Designing a minibinder against a Crp/Fnr family regulator

The target was a Crp/Fnr family transcriptional regulator from Gammaproteobacteria, possibly just one domain of it. The site was a mostly helical surface mixing hydrophobic and basic side chains.

Target sequence: MEMLNLNKGRKQSAELVKLFEQLDAPSRRSLLDYAQWLAERGGRRTDEAEPDAPTRPLDIPRPESESVIKAIKRLSATYPMIDRGKLFNQTSTLMTQHVMQGREAADIIDELEALFRAEFEKLEGAE

Starting binder, 81 residues: QVIAEFLNPEQKKIIQKYIRAFMYYIEKIFNNDDDPDAEAKILDSLIEEIKEIVKEGPNMSPEELEKELEKLLKKFFESDN

Backbone model:
């Protein structure tokens, strides 16, 4: 059961990539847009802020050393009330700075923590 | 360290596009809490492979860079080779 994530995802993803490669450029763009729409709307379980979802950040300690991706996963778990897609552009931009501009992981993670906290505070203040 | 200074705008756009794609798939696939240490190892390895392709980026045409990043994306999603 625990290995289902990688093998099943890889087989289905390989089929998707194969189809994607057969498409022309406008159709590839349309497929990516539609896939994102499905993931945000109807293609996943209700993991929006359900009544049962935590309303406060969980207490997950920051390791002394971690990668940027691991930190994003940790912060997503720390703030389950934040919509996964809402910070995607900003987290992807920070990852790009890490990978392309060589910014150190610790500095990127500091900004990620501020980003998630600021978004949580907006949710609290908007209500 | 300052590899972005040696990349042209088209190379930068390609890298940004694929980092977004990797981030999306990583989040979707590695949302498994059963074995955090194994997940961390996979994530670290994937990041290092991305960094190596980006490091070679100034020496690649945009087409070559896209092909290498696409190859890494396919490698991640193909179970049979």
């Amino acid at each position: 059961m625990e290995m289902l994530n990688l093998n099943k995802g890889r087989k289905q993803s390989a089929e998707l990539v194969k189809l994607f490669e057969q498409l022309d450029a406008p159709s590839r763009r349309s497929l990516l847009d539609y896939a994102q729409w499905l993931a945000e709307r109807g293609g996943r379980r209700t993991d929006e802020a359900e009544p049962d979802a935590p309303t406060r950040p969980l207490d997950i300690p920051r390791p002394e050393s971690e990668s940027v991706i691991k930190a994003i996963k940790r912060l997503s778990a720390t703030y389950p009330m934040i919509d996964r897609g809402k910070l995607f552009n900003q987290t992807s931009t920070l990852m790009t700075q890490h990978v392309m501009q060589g910014r150190e992981a610790a500095d990127i993670i500091d900004e990620l923590e501020a980003l998630f906290r600021a978004e949580f505070e907006k949710l609290e203040g908007a209500e | 360290q300052v590899i972005a200074e040696f990349l042209n705008p088209e190379q930068k756009k390609i890298i940004q596009k694929y980092i977004r794609a990797f981030m999306y798939y990583i989040e979707k696939i590695f949302n498994n809490d059963d074995d955090p240490d194994a997940e961390a190892k996979i994530l670290d390895s994937l990041i290092e492979e991305i960094k190596e392709i980006v490091k070679e980026g100034p020496n690649m045409s945009p087409e070559e860079l896209e092909k290498e990043l696409e190859k890494l994306l396919k490698k991640f999603f193909e179970s049979d080779n």

The binder laid its first two helices across the target, from Ile69 and Lys73 past Phe88 to Met100. All structures and outcomes were computational predictions, so any gain, loss or retention of binding was computed rather than measured. Every mutant was built from and compared with the reference, the best design up to that point. Edits always refer to binder residues.

The first mutant combined Ile29→Leu and Asn31→Asp. Ile29 had no stable contact, and Asn31 only grazed the target's Lys73 and Arg84. The modelled interface improved, and this became the reference. The binder shifted, and Asp31 formed a salt bridge with Arg84. Charge pairing was the likely benefit, although Leu29, still making no contact, could not be ruled out.

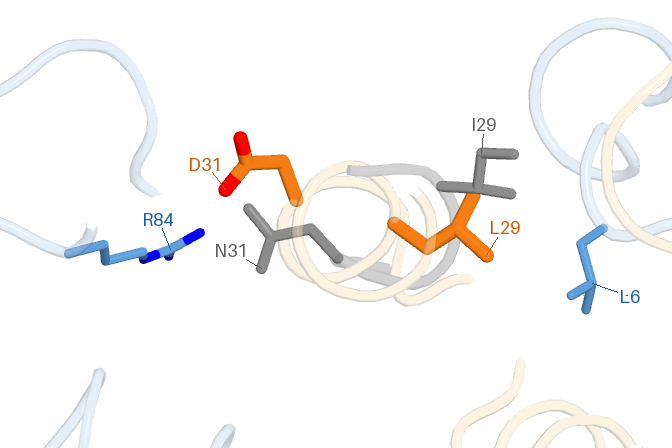
Asn31→Asp and Ile29→Leu near target Leu6 and Arg84, with old side chains gray, new ones orange and target residues blue. Here and below, any dashes link polar atoms that lie close in one sampled model; the description keeps to bonds found in a majority of the models.

Glu49→Arg and Ser79→Ala changed residues with no lasting hold on the target. The pair was predicted to be tolerated, leaving the reference in place. Neither replacement engaged the target, which probably explained the indifference.

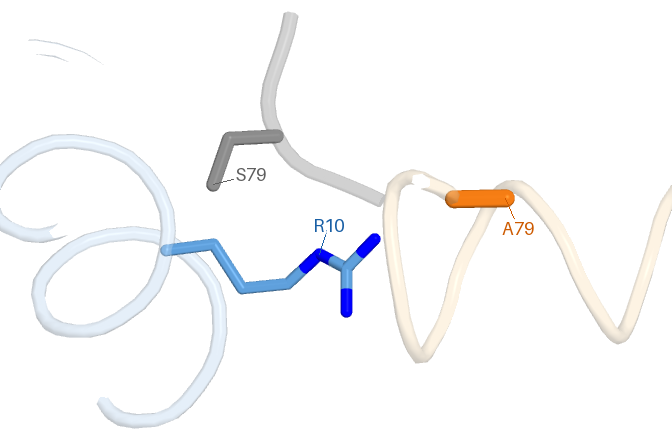
Ser79→Ala, shown with target Arg10.

Next came Arg20→Gln, Tyr24→Ser and Asp31→Asn. Arg20 and Tyr24 lay against the target's Phe88, Arg20 also hydrogen-bonded to Asn89, and Asp31 paired with Arg84. The modelled interface deteriorated. Gln20 and Ser24 still met Phe88, but the hydrogen bond and salt bridge were gone, making those polar links the likeliest cost.

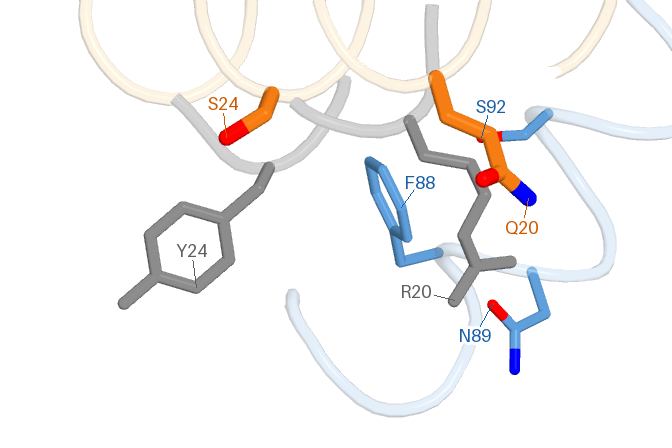
Arg20→Gln and Tyr24→Ser beside target Phe88, Asn89 and Ser92.

Ile19→Val, Phe30→Lys and Glu49→Met were tried together. Ile19 touched the target's Met95, Thr96 and Val99, Phe30 touched Ile72, Lys73 and Arg84, and Glu49 was free. Predicted binding held steady, and the reference stayed. Val19 fell short of Val99 and Lys30 made no stable contact, but the binder's Phe22 and Met23 reached Ile69 and Thr91 respectively, perhaps compensating.

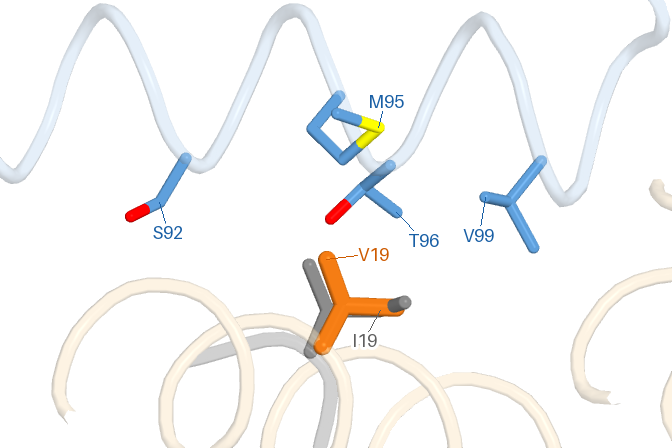
Ile19→Val with target Ser92, Met95, Thr96 and Val99.

Another mutant carried Ala4→Asn, Ile26→Val and Lys51→Leu. Ala4 made a backbone hydrogen bond with the target's Met100, Ile26 rested on Ile69, and Lys51 hydrogen-bonded to His98 and touched Val99. The set was predicted to diminish binding. Asn4 and Val26 kept their partners, while Leu51 retained only Val99. The binder also moved, separating its Glu39 from target Lys73 and its Leu7 from Met100, so the cost may have been distributed.

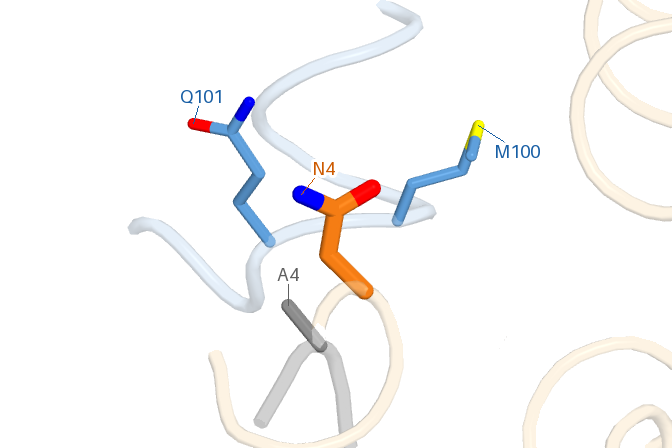
Ala4→Asn beside target Met100 and Gln101.

Ile15→Gln replaced a residue lying against the target's Met100, while Leu29→Ile reverted one with no contact. The modelled interface deteriorated sharply. Gln15 still reached Met100, but the binder's Ala4 and Leu7 let go of it, backbone hydrogen bond included. A polar amide probably suited this hydrophobic cluster poorly.

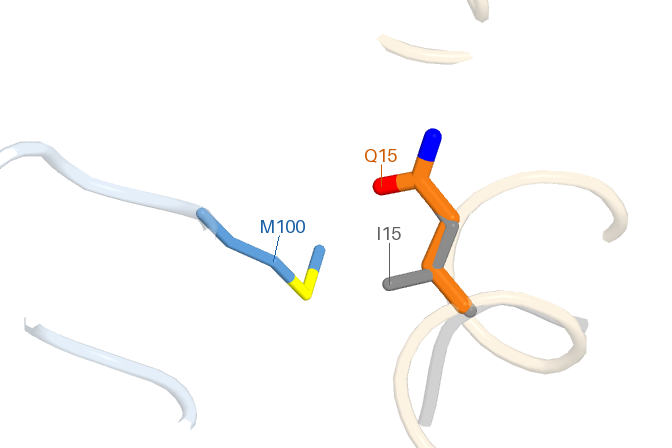
Ile15→Gln against target Met100.

Ile19→Val returned with Ala38→Val and Ser45→Ala. Only Ile19 had been in contact, with the target's Met95, Thr96 and Val99. The edits were predicted to be tolerated and were not kept. Val19 again missed Val99, but the binder's Ile50 now met it, suggesting that this patch could accept a slightly smaller hydrophobic residue.

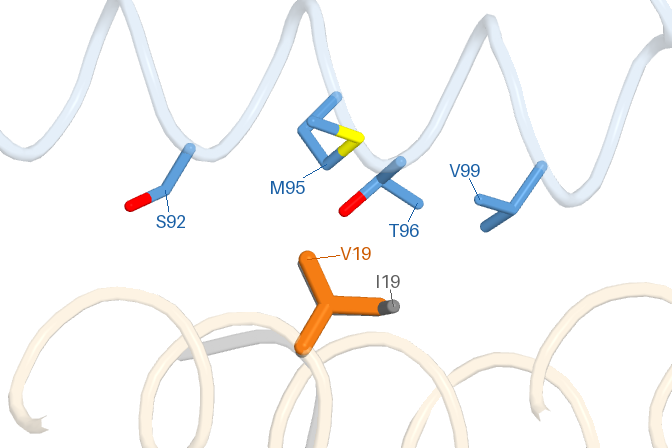
Ile19→Val near target Ser92, Met95, Thr96 and Val99.

Asp33→Asn, Leu43→Lys and Asp44→Glu followed. Asp33 formed a salt bridge with the target's Lys73, Leu43 covered Ile69, and Asp44 hydrogen-bonded to Ser67. This combination was predicted to be severely damaging. Glu44 kept its bond, but Asn33 lost the bridge and Lys43 brought positive charge close to Arg84. Both changes plausibly clashed with the needs of a basic surface.

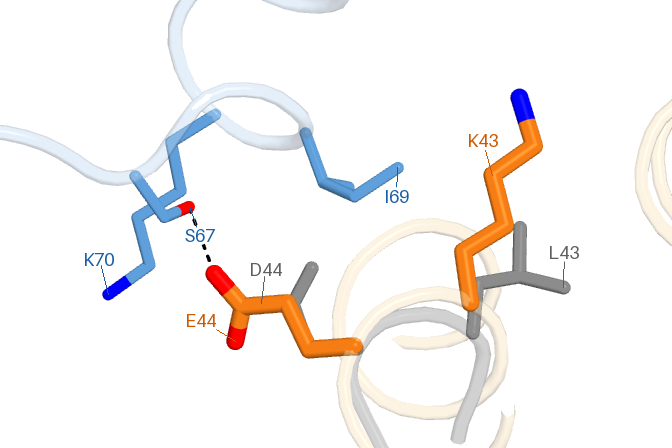
Asp44→Glu and Leu43→Lys with target Ser67, Ile69 and Lys70.

Ala4→Arg, Met23→Ala and Asp33→Ser altered three separate areas. Ala4 held the target's Met100, Met23 spanned Phe88, Ser92 and Met95, and Asp33 paired with Lys73. Predicted binding diminished greatly. Arg4 and Ser33 lost their contacts, and Ala23 reached only Phe88. Any of these losses could have mattered, including the gap probably left by shortening methionine.

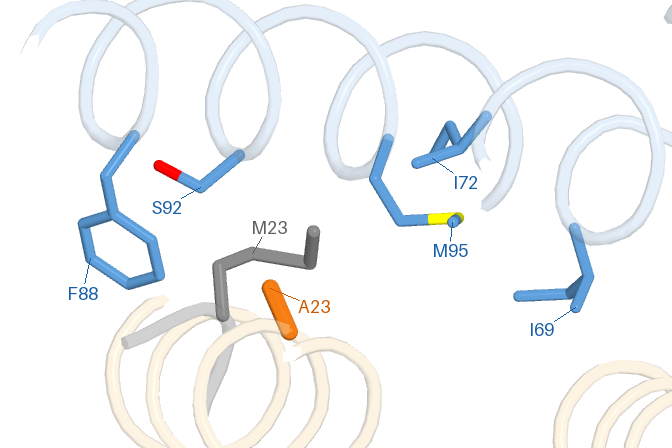
Met23→Ala facing target Ile69, Ile72, Phe88, Ser92 and Met95.

Tyr24→Ile came with Asp34→Thr. Tyr24 leaned on the target's Phe88, and Asp34 merely brushed Gln12. The modelled interface was essentially unchanged, so the reference stood. Thr34 made no stable contact, while Ile24 kept Phe88 and added the target's Ser30, Asp33 and Tyr34. Those extra contacts brought no evident gain.

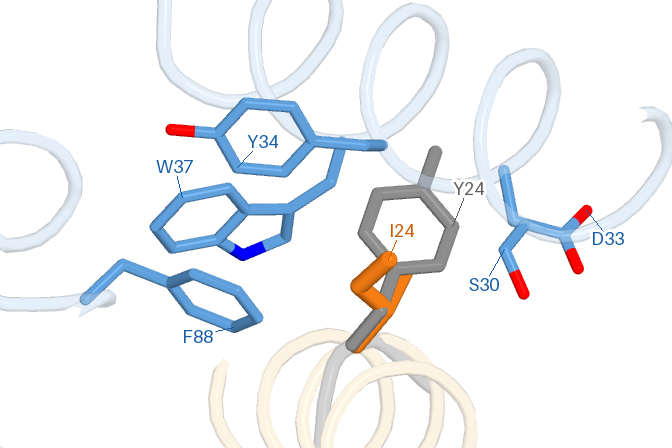
Tyr24→Ile among target Ser30, Asp33, Tyr34, Trp37 and Phe88.

Met23→Leu, Leu29→Lys and Lys51→Asn were then combined. Met23 contacted the target's Phe88, Ser92 and Met95, Leu29 had no partner, and Lys51 engaged His98 and Val99. The mutant was predicted to be highly damaging to binding. Leu23 kept its neighbors and added Ile72, but Asn51 lost His98 and scarcely reached Val99, and the binder shifted. Leucine's branching or asparagine's short reach might have been responsible.

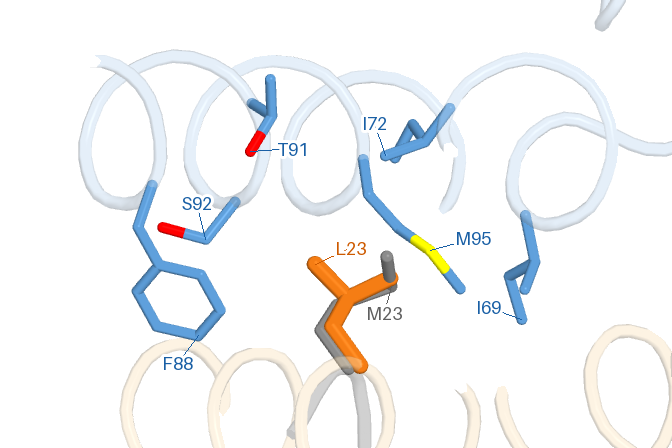
Met23→Leu with target Ile69, Ile72, Phe88, Thr91, Ser92 and Met95.

The next mutant held Glu27→Phe, Phe30→Leu and Ile47→Leu. Glu27 sat against the target's Phe88, Phe30 against Ile72, Lys73 and Arg84, and Ile47 against Ile69 and Met95. These edits were predicted to boost binding, and all entered the reference. Phe27 contacted Ile72, Arg84, Phe88 and Thr91, while Leu30 gave up Arg84 and Leu47 kept the same partners. An aromatic ring likely suited this largely nonpolar spot better than a carboxylate, though it was never tested alone.

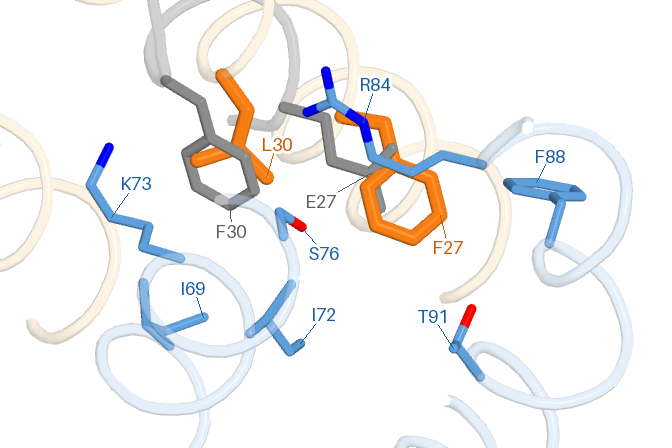
Glu27→Phe and Phe30→Leu with target Ile69, Ile72, Lys73, Ser76, Arg84, Phe88 and Thr91.

Ala4→Gln and Lys51→Ile revisited the backbone link to the target's Met100 and the contacts with His98 and Val99. Predicted binding was preserved, and the reference was retained. Gln4 kept the backbone bond and added a hydrogen bond to Gln101, while Ile51 touched only Val99. The His98 bond thus appeared dispensable, at least alongside that gain.

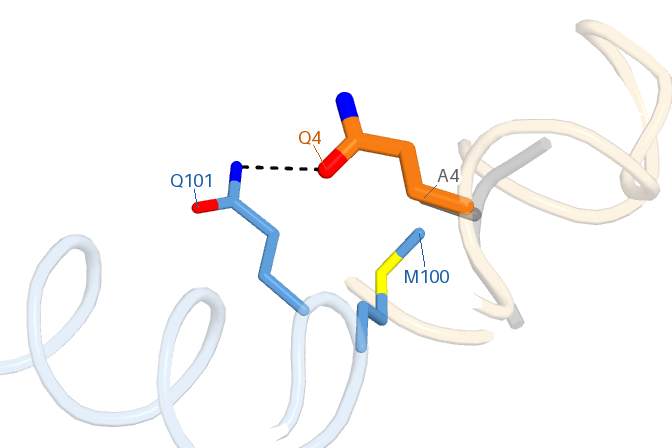
Ala4→Gln next to target Met100 and Gln101.

Ile19→Val was also tried with Met23→Phe and Asp80→Thr. Ile19 covered the target's Met95, Thr96 and Val99, Met23 now touched Ile72, Phe88, Thr91, Ser92 and Met95, and Asp80 had no contact. The modelled interface deteriorated markedly. Val19 lost Val99, and Phe23 kept all of methionine's partners in a shifted pose. Since Val19 had been tolerated before, the rigid ring was the main suspect, although the contacts themselves did not explain the drop.

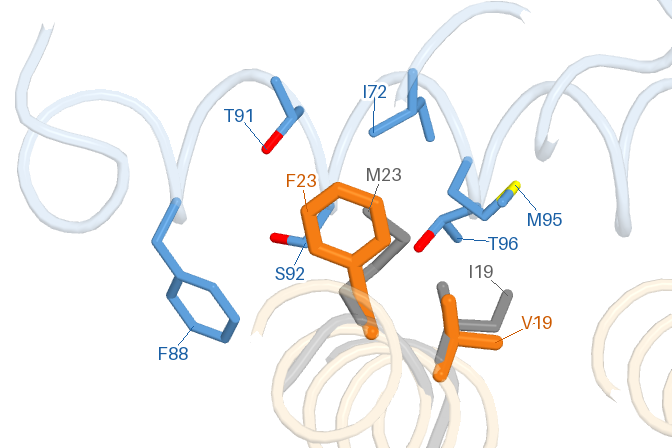
Met23→Phe and Ile19→Val against target Ile72, Phe88, Thr91, Ser92, Met95 and Thr96.

Ile19→Asn and Arg20→His changed adjacent residues, the first resting on the target's Met95, Thr96 and Val99, the second engaging Phe88 and Asn89. A large loss of binding was predicted. Asn19 only skimmed its patch, and His20 touched Ser92 instead of arginine's partners. Losing both hydrophobic cover and a hydrogen bond probably explained the decline.

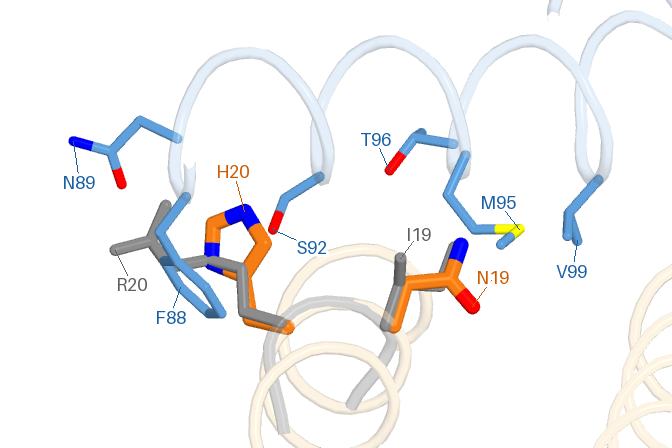
Ile19→Asn and Arg20→His with target Phe88, Asn89, Ser92, Met95, Thr96 and Val99.

Ile3→Pro, Ala21→Leu and Tyr24→Ser came next. Ile3 had acquired a backbone hydrogen bond to the target's Met100, Ala21 had no partner, and Tyr24 touched Phe88. The set was predicted to be advantageous and became the reference. Pro3 nestled against Met100 without the hydrogen bond, Ser24 kept Phe88, and Leu21 stayed clear. The binder's Val2, Phe27 and Leu30 newly reached Gln101, Leu87 and Ser76 respectively. The shifted fit may have helped, but no single edit could be credited.

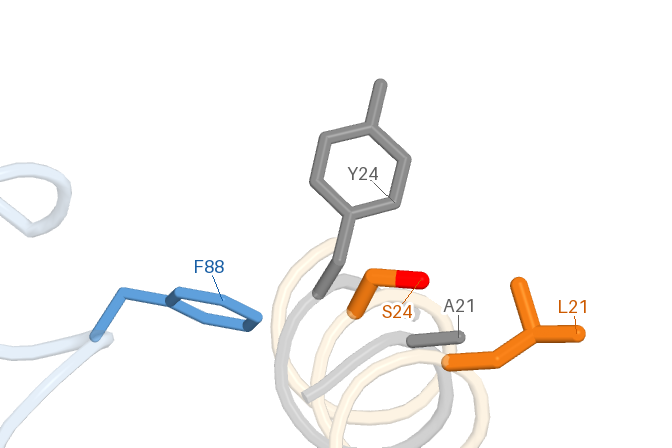
Tyr24→Ser and Ala21→Leu, shown with target Phe88.

Ala4→Ser was paired with Gln16→Arg. Ala4 bonded through its backbone to the target's Met100, and Gln16 lightly brushed Thr96 and Met100. Both together were predicted to be tolerated, without displacing the reference. Ser4 added a hydrogen bond to the Met100 backbone and Arg16 remained marginal. The new bond may have done little more than replace one with water.

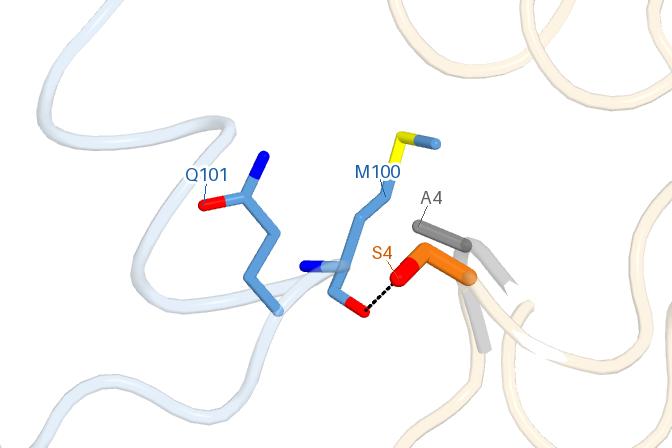
Ala4→Ser beside target Met100 and Gln101.

The best design carried Ile3→Pro, Ala21→Leu, Tyr24→Ser, Glu27→Phe, Ile29→Leu, Phe30→Leu, Asn31→Asp and Ile47→Leu. Its modelled interface was confidently placed and greatly improved over the start.

Final binder: QVPAEFLNPEQKKIIQKYIRLFMSYIFKLLDNDDDPDAEAKILDSLLEEIKEIVKEGPNMSPEELEKELEKLLKKFFESDN

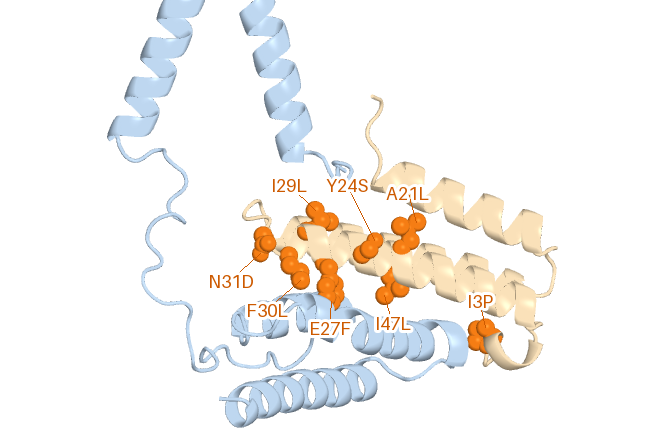
The final complex, with the target pale blue, the binder pale orange and side chains that differ from the start as orange spheres.

Although edits always came in groups, the predictions favored a hydrophobic strip along the binder's first helix. That meant Ile15 on the target's Met100, isoleucine or valine at 19 on Met95 and Thr96, flexible Met23 between Phe88 and Met95, and aromatic Phe27 against Leu87, Phe88 and Thr91. The binder's Ile26, Leu43 and Leu47 covered target Ile69. Favored polar support came from binder Asp31 and Glu39 facing Arg84 and Lys73, Arg20 reaching Asn89, and the position 4 backbone bonding to Met100. Binder positions 24, 30 and 49 accepted varied side chains, and position 4 accepted glutamine or serine with its backbone bond intact.

The predictions argued against polar residues at binder positions 15 and 19, positive charge at 43 near the target's Arg84, and removing acids that paired with its basic patch. Every mutant that replaced Met23 fared much worse, even when its contacts survived, so the models favored keeping that methionine.